# Substitutions in a minibinder against a Roseomonas SnoaL-like protein

Our target is a SnoaL-like domain-containing protein from Roseomonas.

Target sequence: MSESDLTARNVAQVGDIYGRYARGDRGAVLGALAPDVRWSSIGGEALSWAGERRGRAGVEAYFAALDAEVSQLGYEVERVIAQGEWIAVLATVTVRYRGNGRECRYAKADFIRMVDGRLADFREFYDTAQACRDQACH

Starting minibinder: SEEEKIREEIEKKIYKLLNNKDFKRYLDPQSGLELYGMAARLLEKLEENAGDVEELKEELKEFLEFAKDILAEQGVDPEEIKKILGEN

Folding the sequences together gives this model.
């Protein structure tokens, strides 16, 4: 398989996962995980979902932490950039904080590594300083 | 076998489109997610040697028709669409 075909295959898989995720199907993410997936969300202690986690159980814990604090109102992909195993996704997520009712939008970048058709690495970046302020505001 | 050749041709057509720089230039984010989803599901069937050949041919037609619709929606003229999709 050529490098360009491998890149295209990975982009197609990530596109499918993100499309299904945007429609509320977290099974698309969980079903694609490599057994030893590394899952990282930037941020400090104020953001309960932040930090590094491993494996399916780690990713499930990440989603549980998110669900406790926010409801996702929208997820819009702007651009997918890829080379080989690595895919970067520029997106905007819209959430509502359960604690204060605020609806907030965050531009985010996700970096994903696909290995043998499985999601092996995930790392998200966004304005965590703004998220901390938004979460704390009453 | 003839079925193996057809499956290989379907796979080649999918990758040819996904790697086409002219096509990618016109791909908006939302249409892109749907197109990638169609591609991913069809590629998975091909990798697993699943689905019968006639079903795979029909799915390829649906995929290519969706790609054609994306280009038309972006205002690409019919002759350029034929060139990008490799149609006669």
């Amino acid at each position: 398989m050529s490098e360009s075909d491998l890149t295209a295959r990975n982009v197609a898989q990530v596109g499918d996962i993100y499309g299904r995720y945007a429609r509320g199907d977290r099974g698309a993410v969980l079903g694609a995980l490599a057994p030893d997936v590394r899952w990282s969300s930037i941020g400090g202690e104020a953001l309960s979902w932040a930090g590094e986690r491993r494996g399916r159980a780690g990713v499930e814990a990440y989603f549980a932490a998110l669900d406790a604090e926010v409801s996702q109102l929208g997820y819009e992909v702007e651009r997918v950039i890829a080379q080989g195993e690595w895919i970067a996704v520029l997106a905007t997520v819209t959430v509502r904080y359960r604690g204060n009712g605020r609806e907030c939008r965050y531009a985010k970048a996700d970096f994903i590594r696909m290995v043998d058709g499985r999601l092996a690495d995930f790392r998200e970046f966004y304005d965590t300083a703004q998220a901390c302020r938004d979460q704390a505001c009453h | 076998s003839e079925e193996e050749k057809i499956r290989e041709e379907i796979e080649k057509k999918i990758y040819k489109l996904l790697n086409n720089k002219d096509f990618k230039r016109y791909l908006d984010p939302q249409s892109g997610l749907e197109l990638y989803g169609m591609a991913a599901r069809l590629l998975e069937k091909l990798e697993e040697n699943a689905g019968d050949v006639e079903e795979l041919k029909e799915e390829l037609k649906e995929f290519l028709e969706f790609a054609k619709d994306i280009l038309a929606e972006q205002g690409v003229d019919p002759e350029e669409i034929k060139k990008i999709l490799g149609e006669n």

Every structure here is a computer model, and every effect on binding is predicted from those models rather than measured.

## 1. G37R, R41A and E47R

We compare each variant with the template, our best design so far, beginning with the starting minibinder. In its third helix, G37 grazes target A12 and D16, while R41 and E47 form salt bridges with target D16 and R9. With G37R, R41A and E47R, predicted affinity falls far below the template's.

R37 packs against D16, but A41 has no lasting contact, and R47 puts a positive charge beside R9. Losing both bridges probably outweighs the new packing.

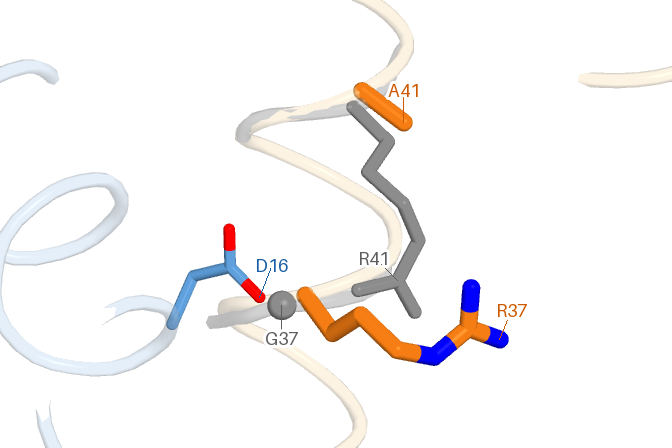
G37R and R41A near target D16, with old side chains in gray, new ones in orange and target residues in blue. These views use one predicted model apiece and draw its polar contacts as dashes; the description keeps to bonds found in a majority of the models.

## 2. A40F

On the same binder helix, A40 rests against target A12 and D16. With A40F, modelled binding worsens sharply.

The variant has no reliable placement on the target. Perhaps the ring is hard to accommodate in this particular template.

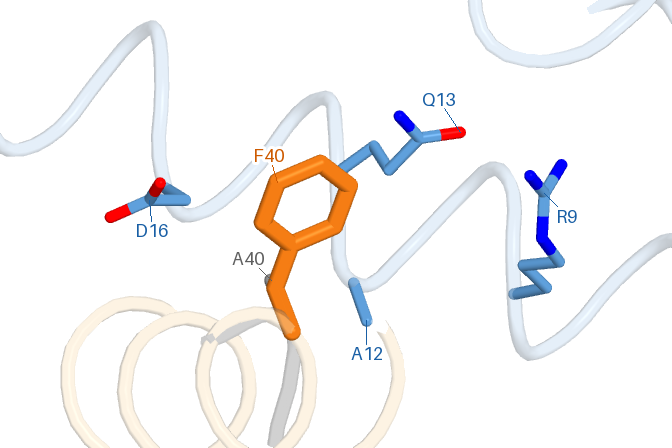
A40F overlaid on the template's pose, with target R9, A12, Q13 and D16.

## 3. E87G

E87 lies in the binder's tail and makes no lasting contact with the target. E87G weakens predicted affinity.

Glycine makes no lasting contact either, so the interface gives us no explanation.

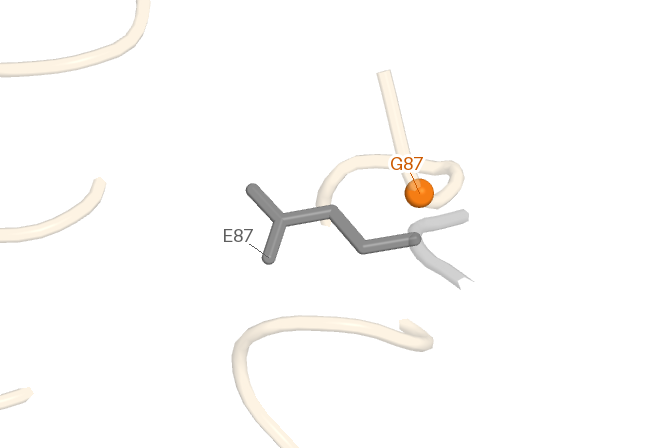
E87G, with no target residue close enough to draw.

## 4. N19H, L33I and Y36L

In the binder's first helix, N19 packs against target S4 and hydrogen bonds to D5. In its third, L33 touches target G15 and V77, and Y36 covers V11, A12 and G15. After N19H, L33I and Y36L, computed affinity is greatly diminished.

The binding arrangement becomes uncertain. These shapes may fit less well, but we cannot single out one substitution.

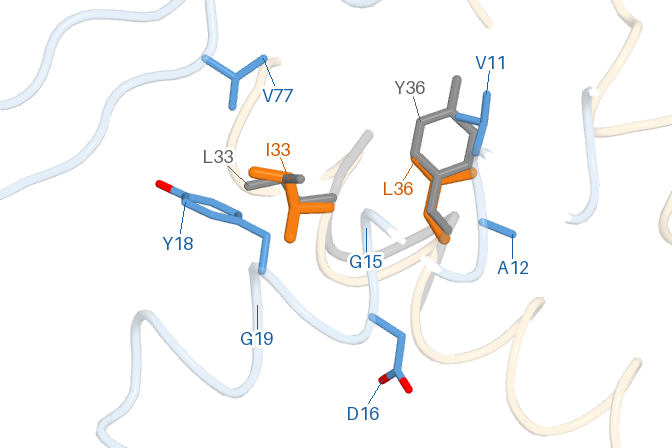
L33I and Y36L with target V11, A12, G15, D16, Y18, G19 and V77.

## 5. E47K

Now we take E47K alone, changing the binder's salt-bridge partner for target R9. Binding is predicted to be much worse.

K47 brings its positive charge close to R9, while binder A40 picks up a contact with target Q13. Turning attraction into repulsion likely costs more than that packing returns.

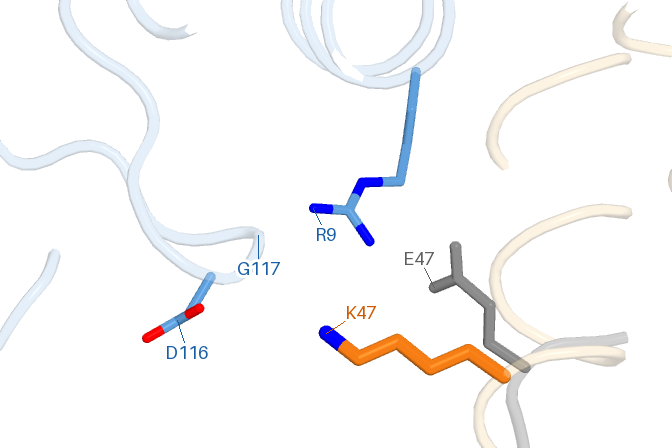
E47K with target R9, D116 and G117.

## 6. Y15E

Y15, in the binder's first helix, lies across target D5, A8 and R9. Y15E greatly weakens expected affinity.

The model no longer settles on a pose. Glutamate lacks the ring's broad packing surface, and its charge may sit poorly near D5.

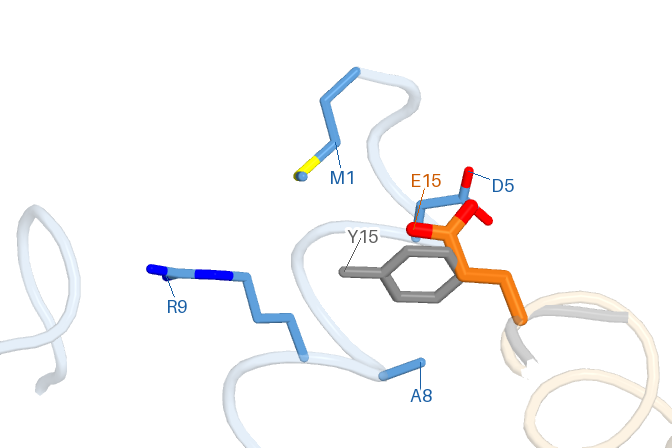
Y15E overlaid on the template's pose, with target M1, D5, A8 and R9.

## 7. L18V, G37S and E47Y

Binder L18, also in the first helix, touches target A8; G37 skims target A12 and D16, and E47 pairs with target R9. With L18V, G37S and E47Y, predicted affinity ends up far below the template's.

We get no dependable pose. Valine has less reach and tyrosine cannot replace the salt bridge, so either could contribute, as could the serine.

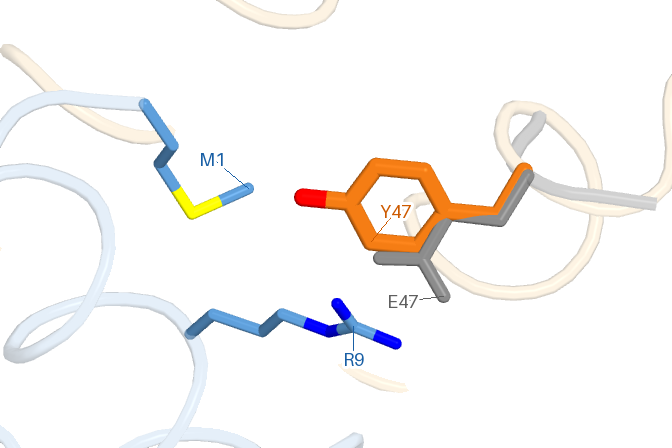
E47Y with target M1 and R9.

## 8. Y36V

We return to binder Y36, which covers target V11, A12 and G15. With Y36V, computed binding deteriorates badly.

The binder's position is left unresolved. Alanine and glycine leave the target helix fairly open here, and valine is probably too short to cover it.

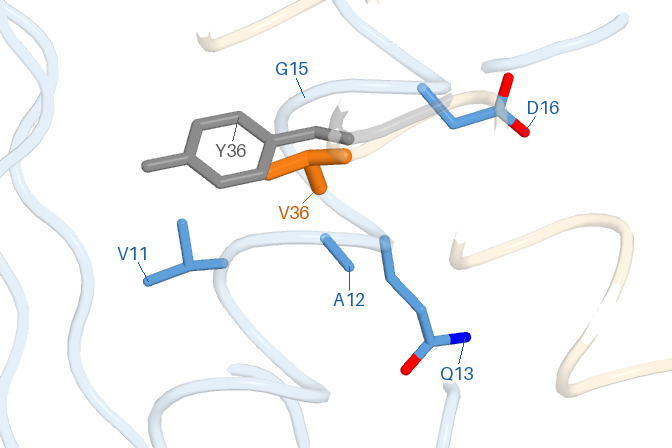
Y36V overlaid on the template's pose, with target V11, A12, Q13, G15 and D16.

## 9. L18E, L33A and E47R

Binder L18 meets target A8, L33 meets target G15 and V77, and E47 pairs with target R9. Together, L18E, L33A and E47R sharply reduce predicted affinity.

No convincing complex emerges. Charging one hydrophobic contact, shrinking another and reversing a charge beside R9 are all plausible causes.

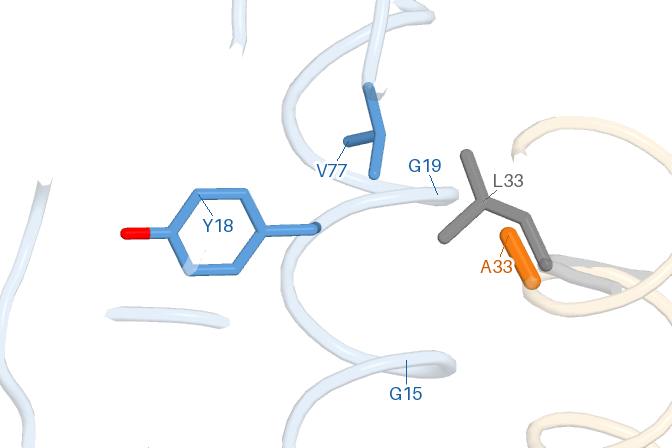
L33A overlaid on the template's pose, with target G15, Y18, G19 and V77.

## 10. Y36F

Y36F removes only the hydroxyl from the binder ring that lies over target V11, A12 and G15. Modelled affinity is much lower than the template's.

The pose is uncertain, so a ring alone seems insufficient. The hydroxyl may matter, although the template shows no hydrogen bond from it to the target.

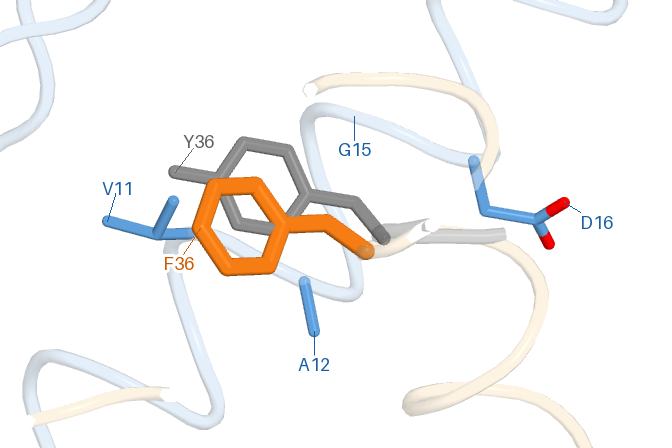
Y36F overlaid on the template's pose, with target V11, A12, G15 and D16.

## 11. N19Q

Binder N19 touches target S4 and hydrogen bonds to D5, and N19Q lengthens it by a methylene. Predicted binding worsens considerably.

Yet Q19 keeps both interactions and adds a hydrogen bond to the backbone of S4. The contacts don't explain the loss, which reminds us that an extra hydrogen bond guarantees nothing.

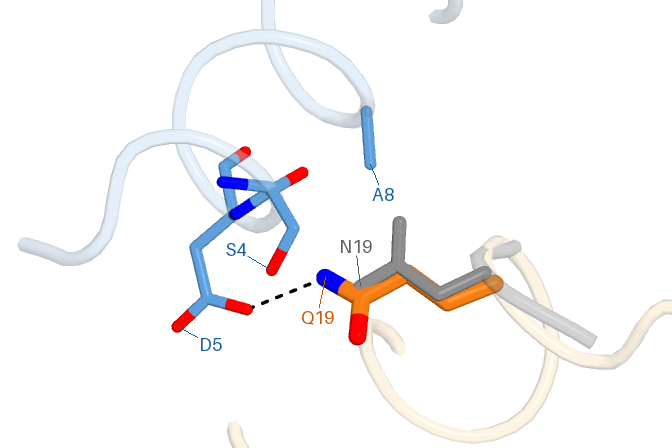
N19Q with target S4, D5 and A8.

## 12. Y15W, A39L and E47A

Binder Y15 packs against target D5, A8 and R9. In the third helix, A39 just brushes target A12, and E47 pairs with R9. Y15W, A39L and E47A weaken computed affinity by a wide margin.

The model cannot place this variant reliably. Added bulk, the missing acid, or both may be responsible.

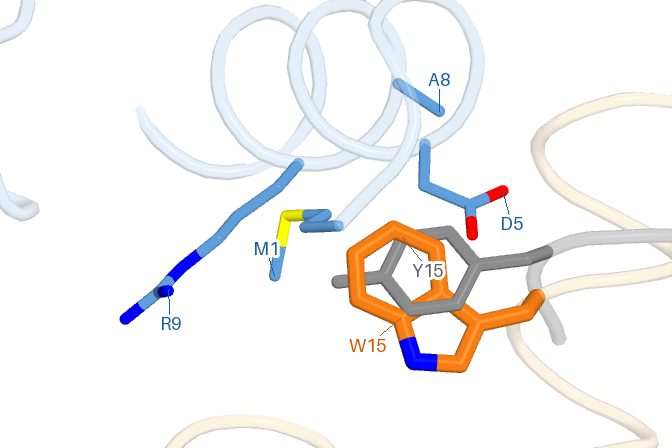
Y15W with target M1, D5, A8 and R9.

## 13. A39Y

A39Y puts a large ring where the binder only brushes target A12. Expected affinity drops far below the template's.

We have no trustworthy pose to inspect. Light contact need not mean spare room, and tyrosine may crowd the helices.

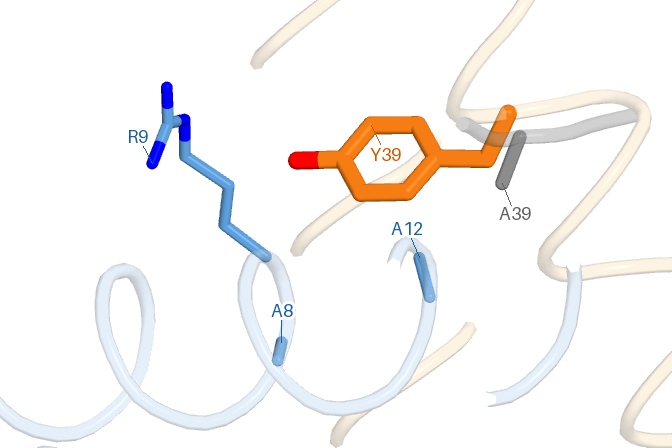
A39Y overlaid on the template's pose, with target A8, R9 and A12.

## 14. R41L

R41L replaces the binder arginine that pairs with target D16. Modelled binding becomes far weaker.

The arrangement is again uncertain. Leucine, like the earlier alanine, offers D16 no countercharge, which suggests that this salt bridge matters.

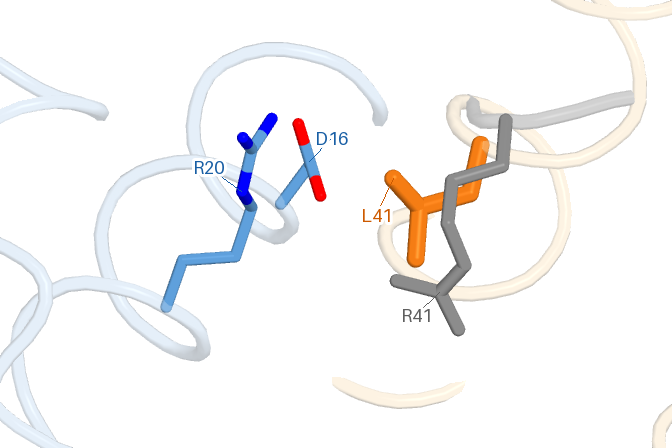
R41L with target D16 and R20.

## 15. N19I, P29D and L33K

Binder N19 contacts target S4 and D5, loop residue P29 rests on target V77 and E78, and L33 touches G15 and V77. N19I, P29D and L33K cut predicted affinity severely.

No clear pose remains. Isoleucine lacks the amide's hydrogen bonding, aspartate may repel E78, and lysine brings charge to a nonpolar patch; we cannot separate these effects.

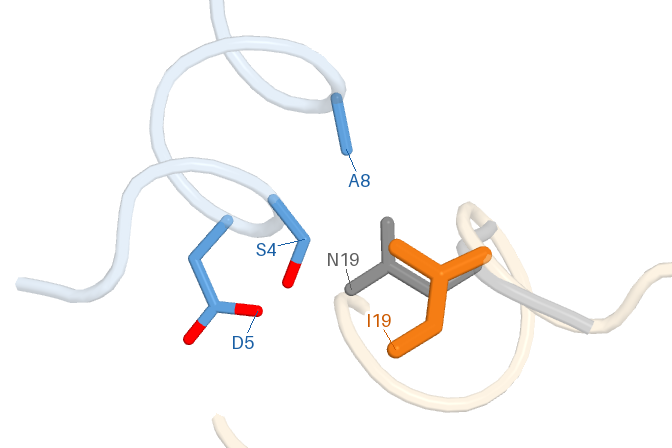
N19I overlaid on the template's pose, with target S4, D5 and A8.

## 16. P29I, Y36I and A39M

Binder P29 sits against target V77 and E78, Y36 covers V11, A12 and G15, and A39 grazes A12. After P29I, Y36I and A39M, computed affinity is heavily diminished.

The binder has no well-defined placement. Losing the tyrosine is a reasonable suspect, given the other variants at 36, but the accompanying substitutions may contribute.

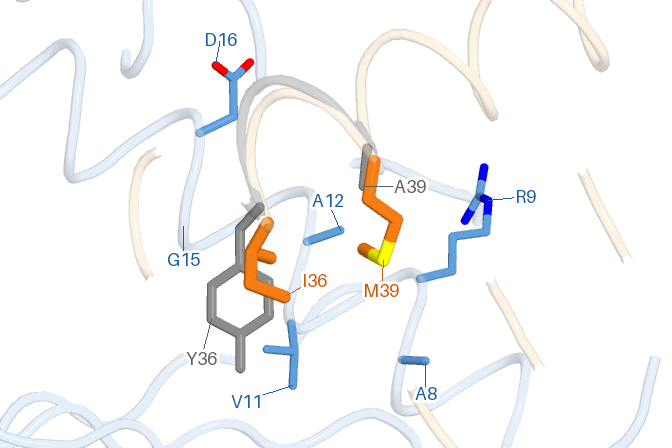
Y36I and A39M overlaid on the template's pose, with target A8, R9, V11, A12, G15 and D16.

## 17. D28E

D28 sits in the binder loop before the third helix, with no lasting target contact. With D28E, predicted binding improves, and this variant becomes the template.

E28 has no lasting contact either, but binder L33 now also packs against target G19. The longer side chain may let the loop settle differently, an indirect effect that the contacts cannot confirm.

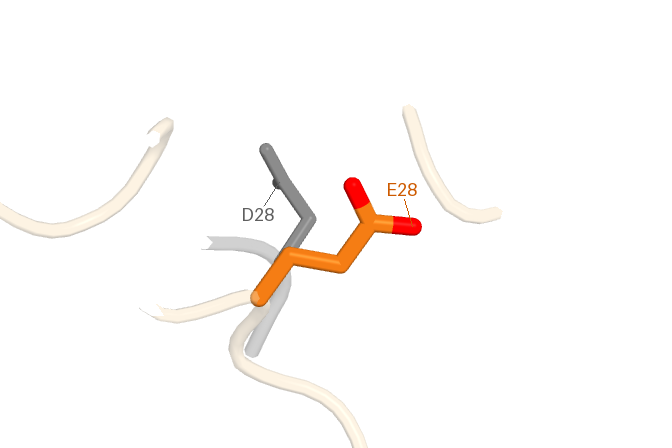
D28E, with no target residue close enough to draw.

## 18. P29G, A40F and E44K

In this template, binder P29 packs against target E78 and R79, and A40 against target A12 and Q13. E44, in the third helix, has no lasting contact. P29G, A40F and E44K improve predicted affinity, and we carry them forward.

G29 makes a backbone-to-backbone hydrogen bond with E78, which is possible because glycine has the amide hydrogen that proline lacks. Binder E28 gains a salt bridge with R79, and F40 spreads across target R9, A12, Q13 and D16. These gains seem to outweigh K44's like charge near R9 and the loss of binder Q30's hydrogen bond to the target's V77 backbone.

No single substitution can take the credit. A40F alone fared much worse in the starting design, so its effect appears to depend on context.

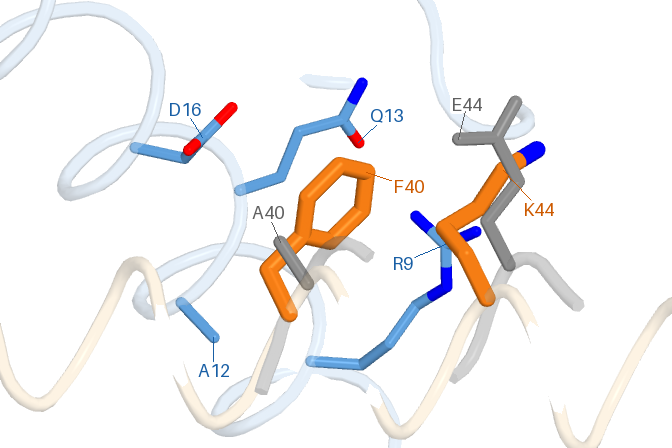
A40F and E44K with target R9, A12, Q13 and D16.

## What the predictions favor

Our best design carries D28E, P29G, A40F and E44K. Its interface is confidently modelled, and it is predicted to bind better than the starting minibinder.

Final sequence: SEEEKIREEIEKKIYKLLNNKDFKRYLEGQSGLELYGMAFRLLKKLEENAGDVEELKEELKEFLEFAKDILAEQGVDPEEIKKILGEN

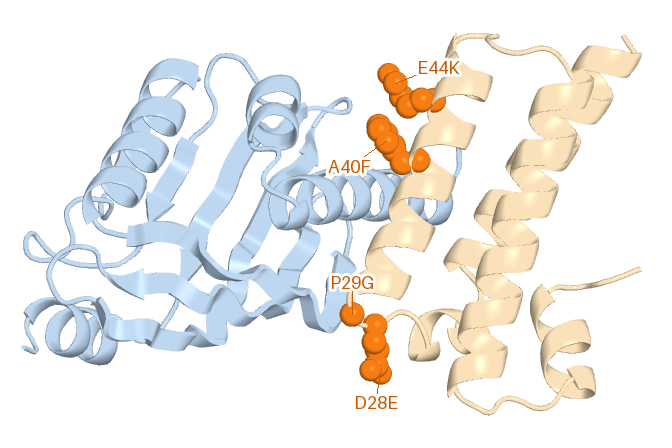
The final complex, with the target in pale blue, the binder in pale orange and side chains that differ from the start as orange spheres.

The predictions favor broad packing along the target's first helix. That means tyrosine at binder 15, over target D5, A8 and R9, and at binder 36, over V11, A12 and G15, where even phenylalanine falls short. Leucines suit binder 18, against A8, and 33, against G15, Y18, G19 and V77, though we only see them replaced in combinations.

Around that packing, the models favor matched polar partners: binder N19 for target D5, R41 for D16 and E47 for R9. At the target's strand, the best design uses a loop, with G29 bonding to the backbone of E78 and E28 pairing with R79, which binder R25 also engages through a backbone hydrogen bond. F40 is favored only alongside the other final substitutions, and K44 may simply be tolerated.

The predictions argue against a positive charge at binder 47, losing the arginine at 41, replacing either tyrosine, lengthening N19 or adding bulk at 39.